A nanobody against the ribonuclease P protein component

The target is the protein component of ribonuclease P, the enzyme that trims transfer RNA precursors, from a Thermotogaceae bacterium.

Target sequence: MKKHAFPKTQRLSKDSEFVQVLRRGKSIETPYFVLLYLENPYGNDRIGISVKKKFGNAVKRNRLKRWVREVFRTRGRRGKETGGAHFDMIILPRKKLSSRFEEMTFGEIAKPILECFEKVDRIARARDDAAHPILSE

The site spans strands carrying K26, S27, E29, V34, L36 and L92, helices carrying L22, R23, K95 and S98, and loops carrying G25, K52 and R94.

Our binder is a nanobody, numbered sequentially along its chain.

Starting sequence: QVQLVESGGGLVQAGDSLRLSCAASGRLYEILYMGWFRQAPGKERERVASISRSGDSIDYADSVKGRFTISRDNAKRTLYLQMNTLKPEDTAVYYCAAKDYDNDLYWGQGTQVTVSS

Folding the sequences together gives this model.
Amino acid sequence: MKKHAFPKTQRLSKDSEFVQVLRRGKSIETPYFVLLYLENPYGNDRIGISVKKKFGNAVKRNRLKRWVREVFRTRGRRGKETGGAHFDMIILPRKKLSSRFEEMTFGEIAKPILECFEKVDRIARARDDAAHPILSE
Amino acid sequence: QVQLVESGGGLVQAGDSLRLSCAASGRLYEILYMGWFRQAPGKERERVASISRSGDSIDYADSVKGRFTISRDNAKRTLYLQMNTLKPEDTAVYYCAAKDYDNDLYWGQGTQVTVSS
């Protein structure tokens, strides 16, 4: 079975960049997650994950991180690749998720994770519509 | 975790302006909303104004709409409440509040505003 690595170009890993999203990022709230986002000049979205120790043990926290990265890596992005703003993002699980997480499958958690990314994509599209009108209309 | 300290309260006359400040420290990057509440003697604490982390969502109580302005300076980690056209009914202890992404609330100790006629 082929190993799926989390590409370095999609990873928000430098401490200074992570801190900038934490300090300056805007927020999107969902029942299970908060997503912080900050526009970047790099031509692609990047994701970081912050999970508090109180969320669960290391196995639980690492499983959630892996699942977030997998949803991020495999999300549909065709419309976004034709243009639009790109973001550095940090996803933060809320304590409401921690009480349910052990009983959820990947499929069940993938939906609320994807909702976060779809909300950011709608923000990027709204900016593109204002600056770059749709030609096919 | 999050500490909030209000300042700028005092005794003023009706029609005057005051600007309240709230200095914030601690784990501020977890804070999604900040706001001002007030409590007059014998009354319940009420929301005056709130502002989201991004500044995109601002809400005011009807009684202060058009007279009060909430704002924040993220670089200075300070929340402001500009209070114009003050009325005796605005007399209260004013509290700074913050809510994190887990819905935990943090409160300052309050600053007294007294508006005399």
């Amino acid at each position: 079975m082929k190993k799926h690595a989390f590409p370095k170009t999609q990873r928000l890993s430098k401490d200074s960049e992570f801190v900038q999203v934490l300090r300056r990022g805007k927020s999107i709230e969902t029942p299970y997650f908060v997503l912080l986002y900050l526009e970047n000049p790099y031509g692609n979205d990047r994701i970081g994950i912050s999970v508090k120790k109180k969320f669960g043990n290391a196995v639980k926290r690492n499983r959630l991180k892996r699942w977030v990265r997998e949803v991020f890596r495999t999300r549909g992005r065709r419309g976004k690749e034709t243009g639009g703003a790109h973001f550095d993002m940090i996803i933060l699980p809320r304590k409401k998720l921690s009480s349910r997480f052990e009983e959820m499958t990947f499929g069940e958690i993938a939906k609320p994770i994807l909702e976060c990314f779809e909300k950011v994509d709608r923000i990027a599209r709204a900016r593109d519509d204002a600056a770059h009108p749709i030609l096919s209309e | 975790q999050v500490q909030l300290v209000e300042s700028g309260g005092g005794l003023v006359q009706a029609g005057d302006s005051l600007r309240l400040s709230c200095a914030a420290s601690g784990r501020l990057y977890e804070i999604l909303y900040m706001g001002w509440f007030r409590q007059a003697p014998g009354k319940e604490r009420e929301r005056v104004a709130s502002i989201s982390r991004s500044g995109d969502s601002i809400d005011y109580a009807d009684s202060v709409k058009g007279r009060f302005t909430i704002s924040r300076d993220n670089a200075k980690r300070t929340l402001y409440l500009q209070m114009n056209t003050l009325k005796p009914e605005d007399t209260a202890v004013y509290y700074c509040a913050a809510k994190d992404y887990d819905n935990d609330l943090y409160w300052g100790q309050g600053t007294q505003v007294t508006v005399s006629s």

Every structure and binding change here is computed by a model, and none is measured.

If S54N is introduced into the binder's CDR2, binding is predicted to improve. Serine rests against the target's K26. Asparagine keeps that contact and adds hydrogen bonds to the target's S27, including its backbone, probably because the amide reaches farther than a hydroxyl. This becomes the running best.

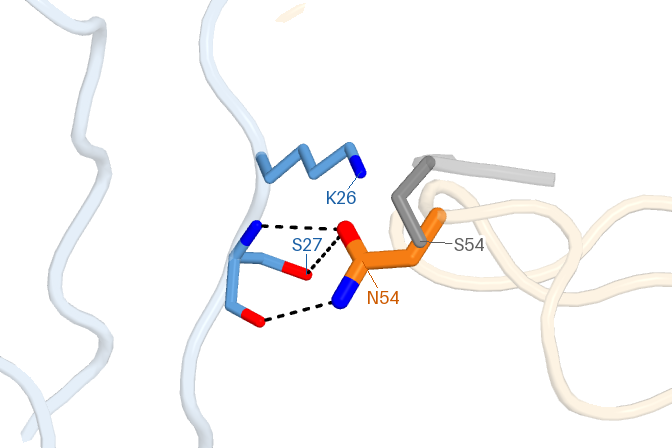
S54N beside target K26 and S27, with the old side chain gray, the new one orange and target residues blue. In every panel, a dashed line is a polar contact in that particular model; the text goes by what most predictions agree on, which may be fewer bonds.

As long as Y33Q, R53S and Y101A are included, the binder is expected to fall far short of the running best. Y33 in CDR1 hydrogen-bonds to the target's E29, R53 in CDR2 to the backbone of its L22 and G25, and Y101 in CDR3 lies against its V34, K52, L92 and R94. With all three shortened, the model cannot place the binder reliably, and the blame cannot be divided.

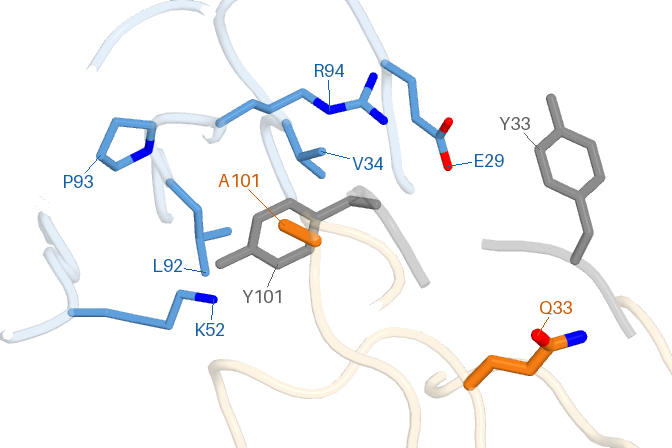
Y101A and Y33Q with target E29, V34, K52, L92 and R94.

Versus the running best, D102H in CDR3 binds far worse in the model. Aspartate forms a salt bridge with the target's K52 and a hydrogen bond to its K95 backbone. Histidine only touches the target's K54, so the likely cost is giving up those links with little in return.

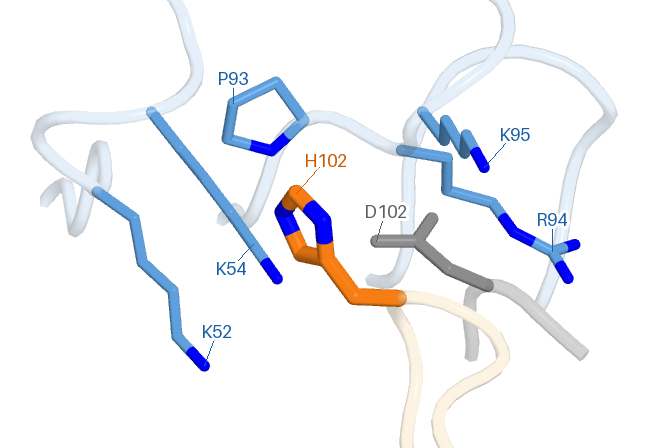
D102H with target K52, K54 and K95.

What Y29Q, E30R and Y33A produce together in CDR1 is much weaker predicted binding. Originally, Y29 touches the target's L22, E30 pairs with its K52, and Y33 bonds to its E29. The mutant has no dependable placement. Arginine near a lysine could repel, but its effect is not isolated.

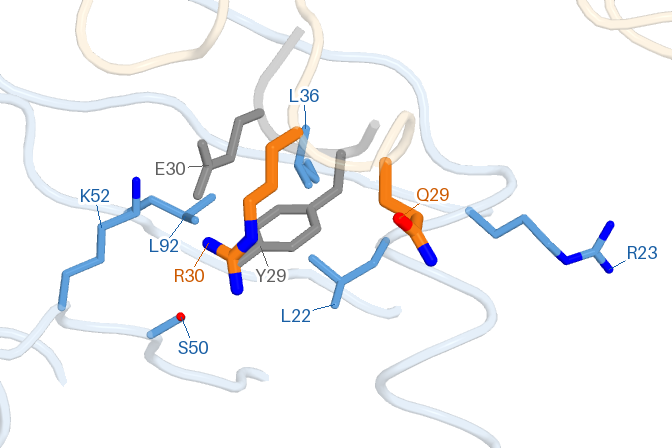
Y29Q and E30R with target L22, R23 and K52.

Owing to Y33E, R53G and Y101S, the modelled complex weakens sharply, and its arrangement becomes uncertain. Glutamate could repel the target's E29, glycine has no side chain to reach L36, and serine cannot cover V34 and L92 as a ring does. Any of these might contribute.

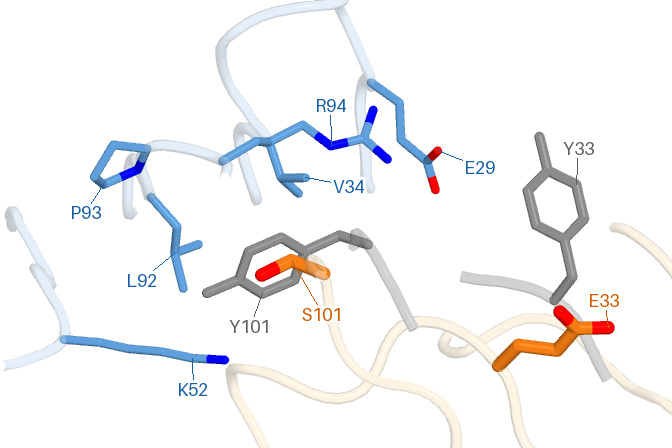
Y101S and Y33E with target E29, V34, L92 and R94.

With the running best as the baseline, L32F, Y33F and Y101G greatly lower predicted affinity. The binder's L32 normally fits against the target's E29 and V34. This mutant enlarges it, removes the neighboring tyrosine's hydroxyl and deletes the ring at 101. No trustworthy structure emerges to separate these effects.

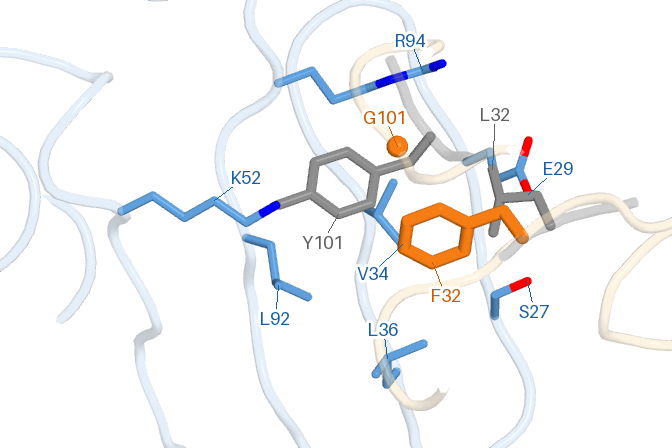
Y101G and L32F with target E29, V34, L92 and R94.

If L32F, Y33Q and D102E are introduced, binding is expected to weaken greatly. Glutamate retains the charge that pairs with the target's K52, though on a longer arm, while both CDR1 residues facing its E29 change. With the binding geometry unresolved, we cannot judge glutamate on its own.

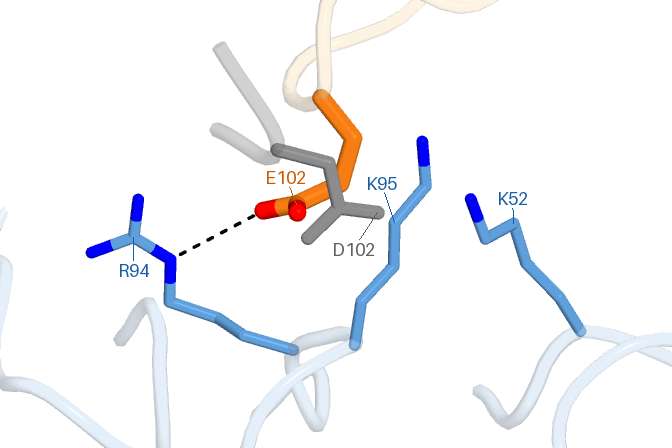
D102E with target K52, R94 and K95.

As long as R53H is included, the binder is predicted to trail the running best by a wide margin. Histidine still hydrogen-bonds to the target's L22 and G25 backbone, but loses arginine's contacts with S27 and L36. The binder's N54 shifts toward the target's R24 and G25, losing its bond to the S27 backbone. A new salt bridge from binder D100 to target K52 does not compensate. Arginine's length seems to hold CDR2 in register.

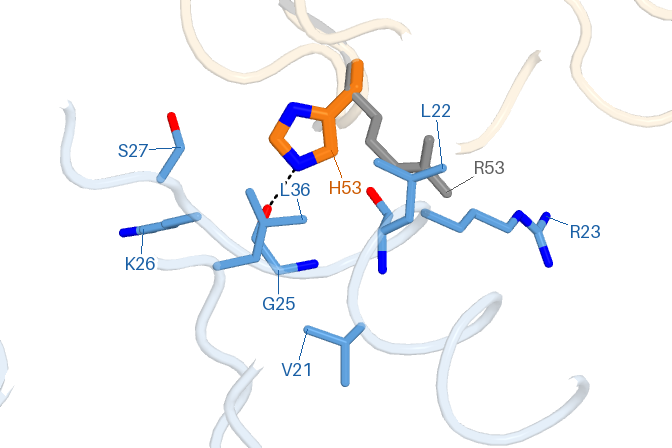
R53H with target L22, G25, S27 and L36, the old binder laid onto the new pose.

Versus the running best, D102G is computed to bind far worse. Glycine removes the side chain that meets the target's K52 and K95, and may loosen CDR3. The model finds no convincing way to seat this mutant.

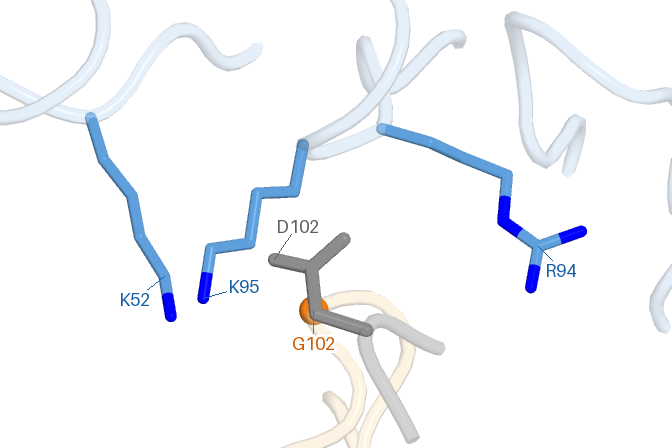
D102G with target K52, R94 and K95.

What D102K produces is also much weaker predicted binding, with no reliable placement. Lysine replaces the salt bridge with a positive charge near the target's K52, R94 and K95, so repulsion is a plausible cause.

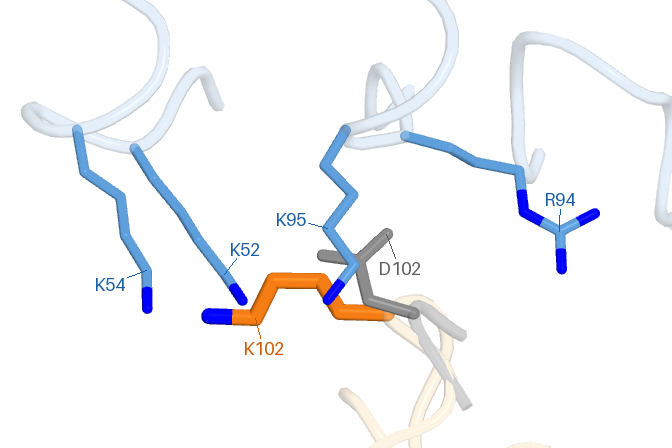
D102K with target K52, R94 and K95, the mutant laid onto the earlier design's pose.

Owing to E30V in CDR1, the modelled complex strengthens. Glutamate's salt bridge to the target's K52 goes, and valine nestles against its L36 and L92. The binder's Y29 also leaves target L22, and Y101 stops packing against R94, though it keeps the backbone hydrogen bond. Covering the two leucines is apparently worth more than all that. We carry V30 forward.

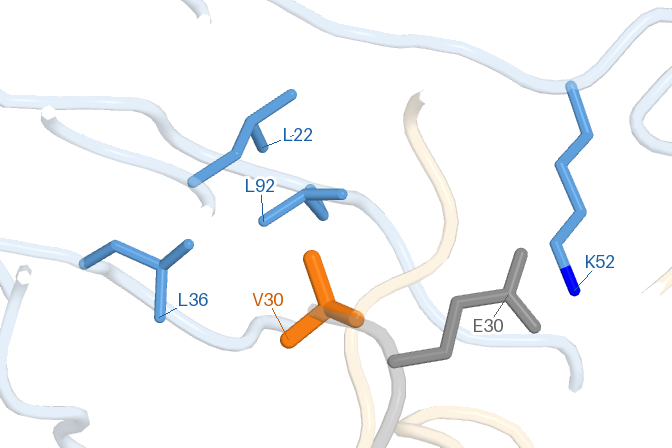
E30V with target L36, K52 and L92.

With the running best as the baseline, Y29G leaves predicted affinity about level. The tyrosine now has no lasting contact with the target, and neither does glycine, which may explain the indifference. The binder's D102 gains a backbone hydrogen bond to target K95, but the running best stands.

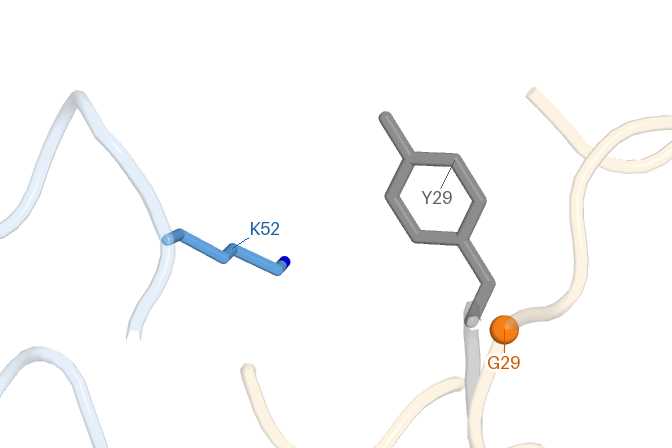
Y29G with target K52.

If Y29Q, D102Y and D104A are introduced, binding is predicted to improve. Glutamine hydrogen-bonds to the target's K52, where Y29 had no steady partner. Both CDR3 aspartates give up salt bridges, D102 with K52 and D104 with K95. Alanine makes no steady contact, but Y102 lies against the target's K52, R94 and K95 and hydrogen-bonds to S98. Lysine and arginine have long hydrocarbon stems that can suit a ring, so charge is evidently not the only way to meet them. The binder's L28 also gains target V19 and R23, and Y101 packs against R94 again. The three mutations share the credit, and all enter the running best.

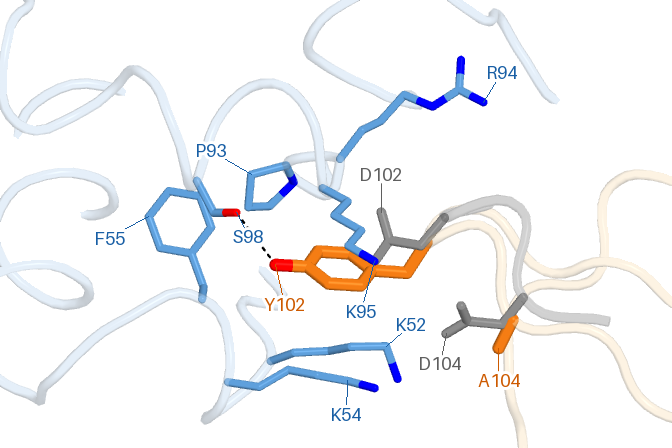
D102Y and D104A with target K52, R94, K95 and S98.

As long as L32F, Y101D and Y102V are included, the binder is expected to underperform the running best badly. Both CDR3 rings, which cover the target's V34, K52, L92 and residues 93 to 95, are gone, and the complex cannot be modelled with confidence. Lost packing is a reasonable guess, though the bulkier residue at 32 may matter too.

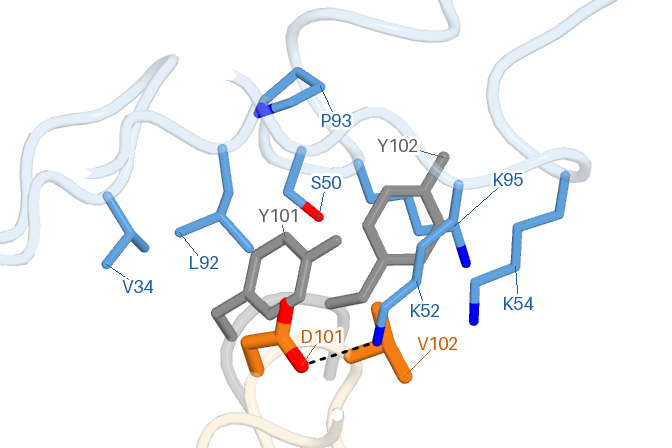
Y101D and Y102V with target V34, K52, L92 and K95.

Versus the running best, the mutant with L32V, R53G and N54M binds far worse in the prediction. It removes the side chains that bond to the target's L22, G25 and S27, and shortens the one facing V34. Its position on the target is uncertain, so no single cause can be named.

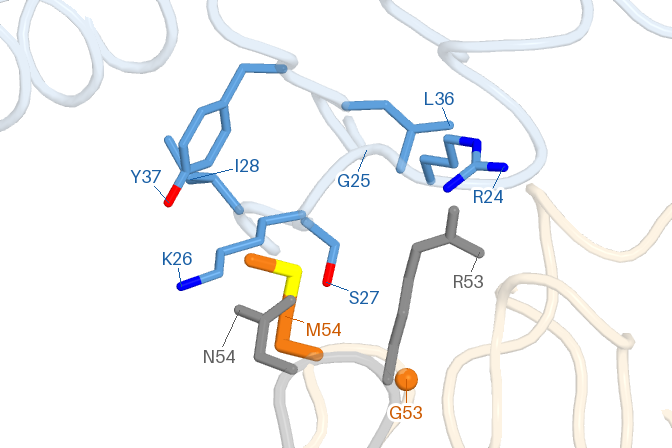
R53G and N54M with target G25, K26, S27 and L36, the mutant laid onto the earlier design's pose.

What Q29T produces is essentially unaltered predicted binding. The shorter threonine loses the hydrogen bond to the target's K52, and the binder's Y101 loses its packing against R94, which suggests neither contributes much. The running best keeps glutamine.

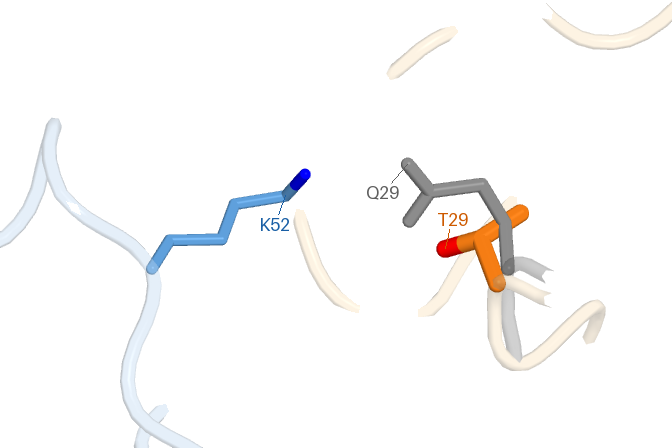
Q29T with target K52.

Owing to L32V alone, the modelled complex weakens markedly. Valine still touches the target's E29 but no longer reaches V34. The binder's Y33 loses its hold on E29, and Q29 its bond to K52, while N54 gains only some packing against target S27. Leucine appears to position its CDR1 neighbors as well as fill space.

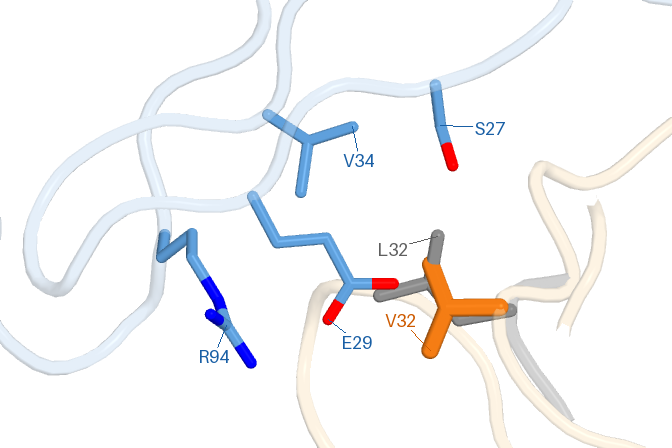
L32V with target S27, E29, V34 and R94.

The best design overall carries Y29Q, E30V, S54N, D102Y and D104A. It is predicted to bind far better than the start, with a confidently modelled interface.

Final sequence: QVQLVESGGGLVQAGDSLRLSCAASGRLQVILYMGWFRQAPGKERERVASISRNGDSIDYADSVKGRFTISRDNAKRTLYLQMNTLKPEDTAVYYCAAKDYYNALYWGQGTQVTVSS

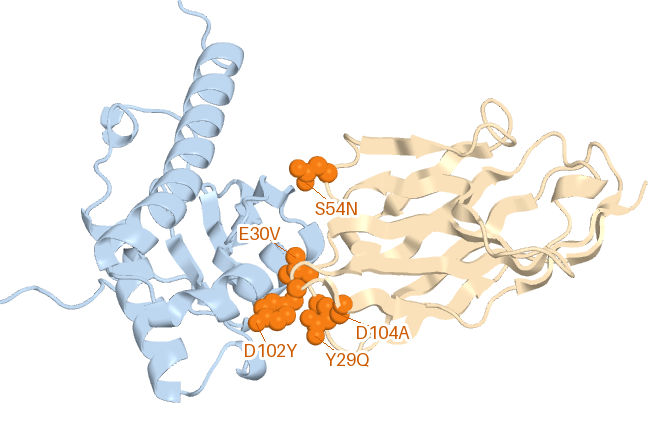
The final complex, target pale blue and binder pale orange, with side chains that differ from the start as orange spheres.

So what does this target want? The predictions favor nonpolar cover for its strands: valine at binder position 30 against L36 and L92, and leucine at 32 against V34. In CDR2, they favor a long arginine at 53 and an asparagine at 54 that bonds to S27. Tyrosines at 33 and 101 look worth keeping, although they were only changed alongside other residues.

At 102, the predictions favor a side chain that engages both K52 and K95, either aspartate or, in the company of Q29 and A104, tyrosine. Position 29 is tolerant. They argue against shortening 32 or 53, and against glycine, histidine or lysine at 102. Although the site is rich in positive charge, the best predicted design drops three acidic residues and relies on close packing and well-placed hydrogen bonds.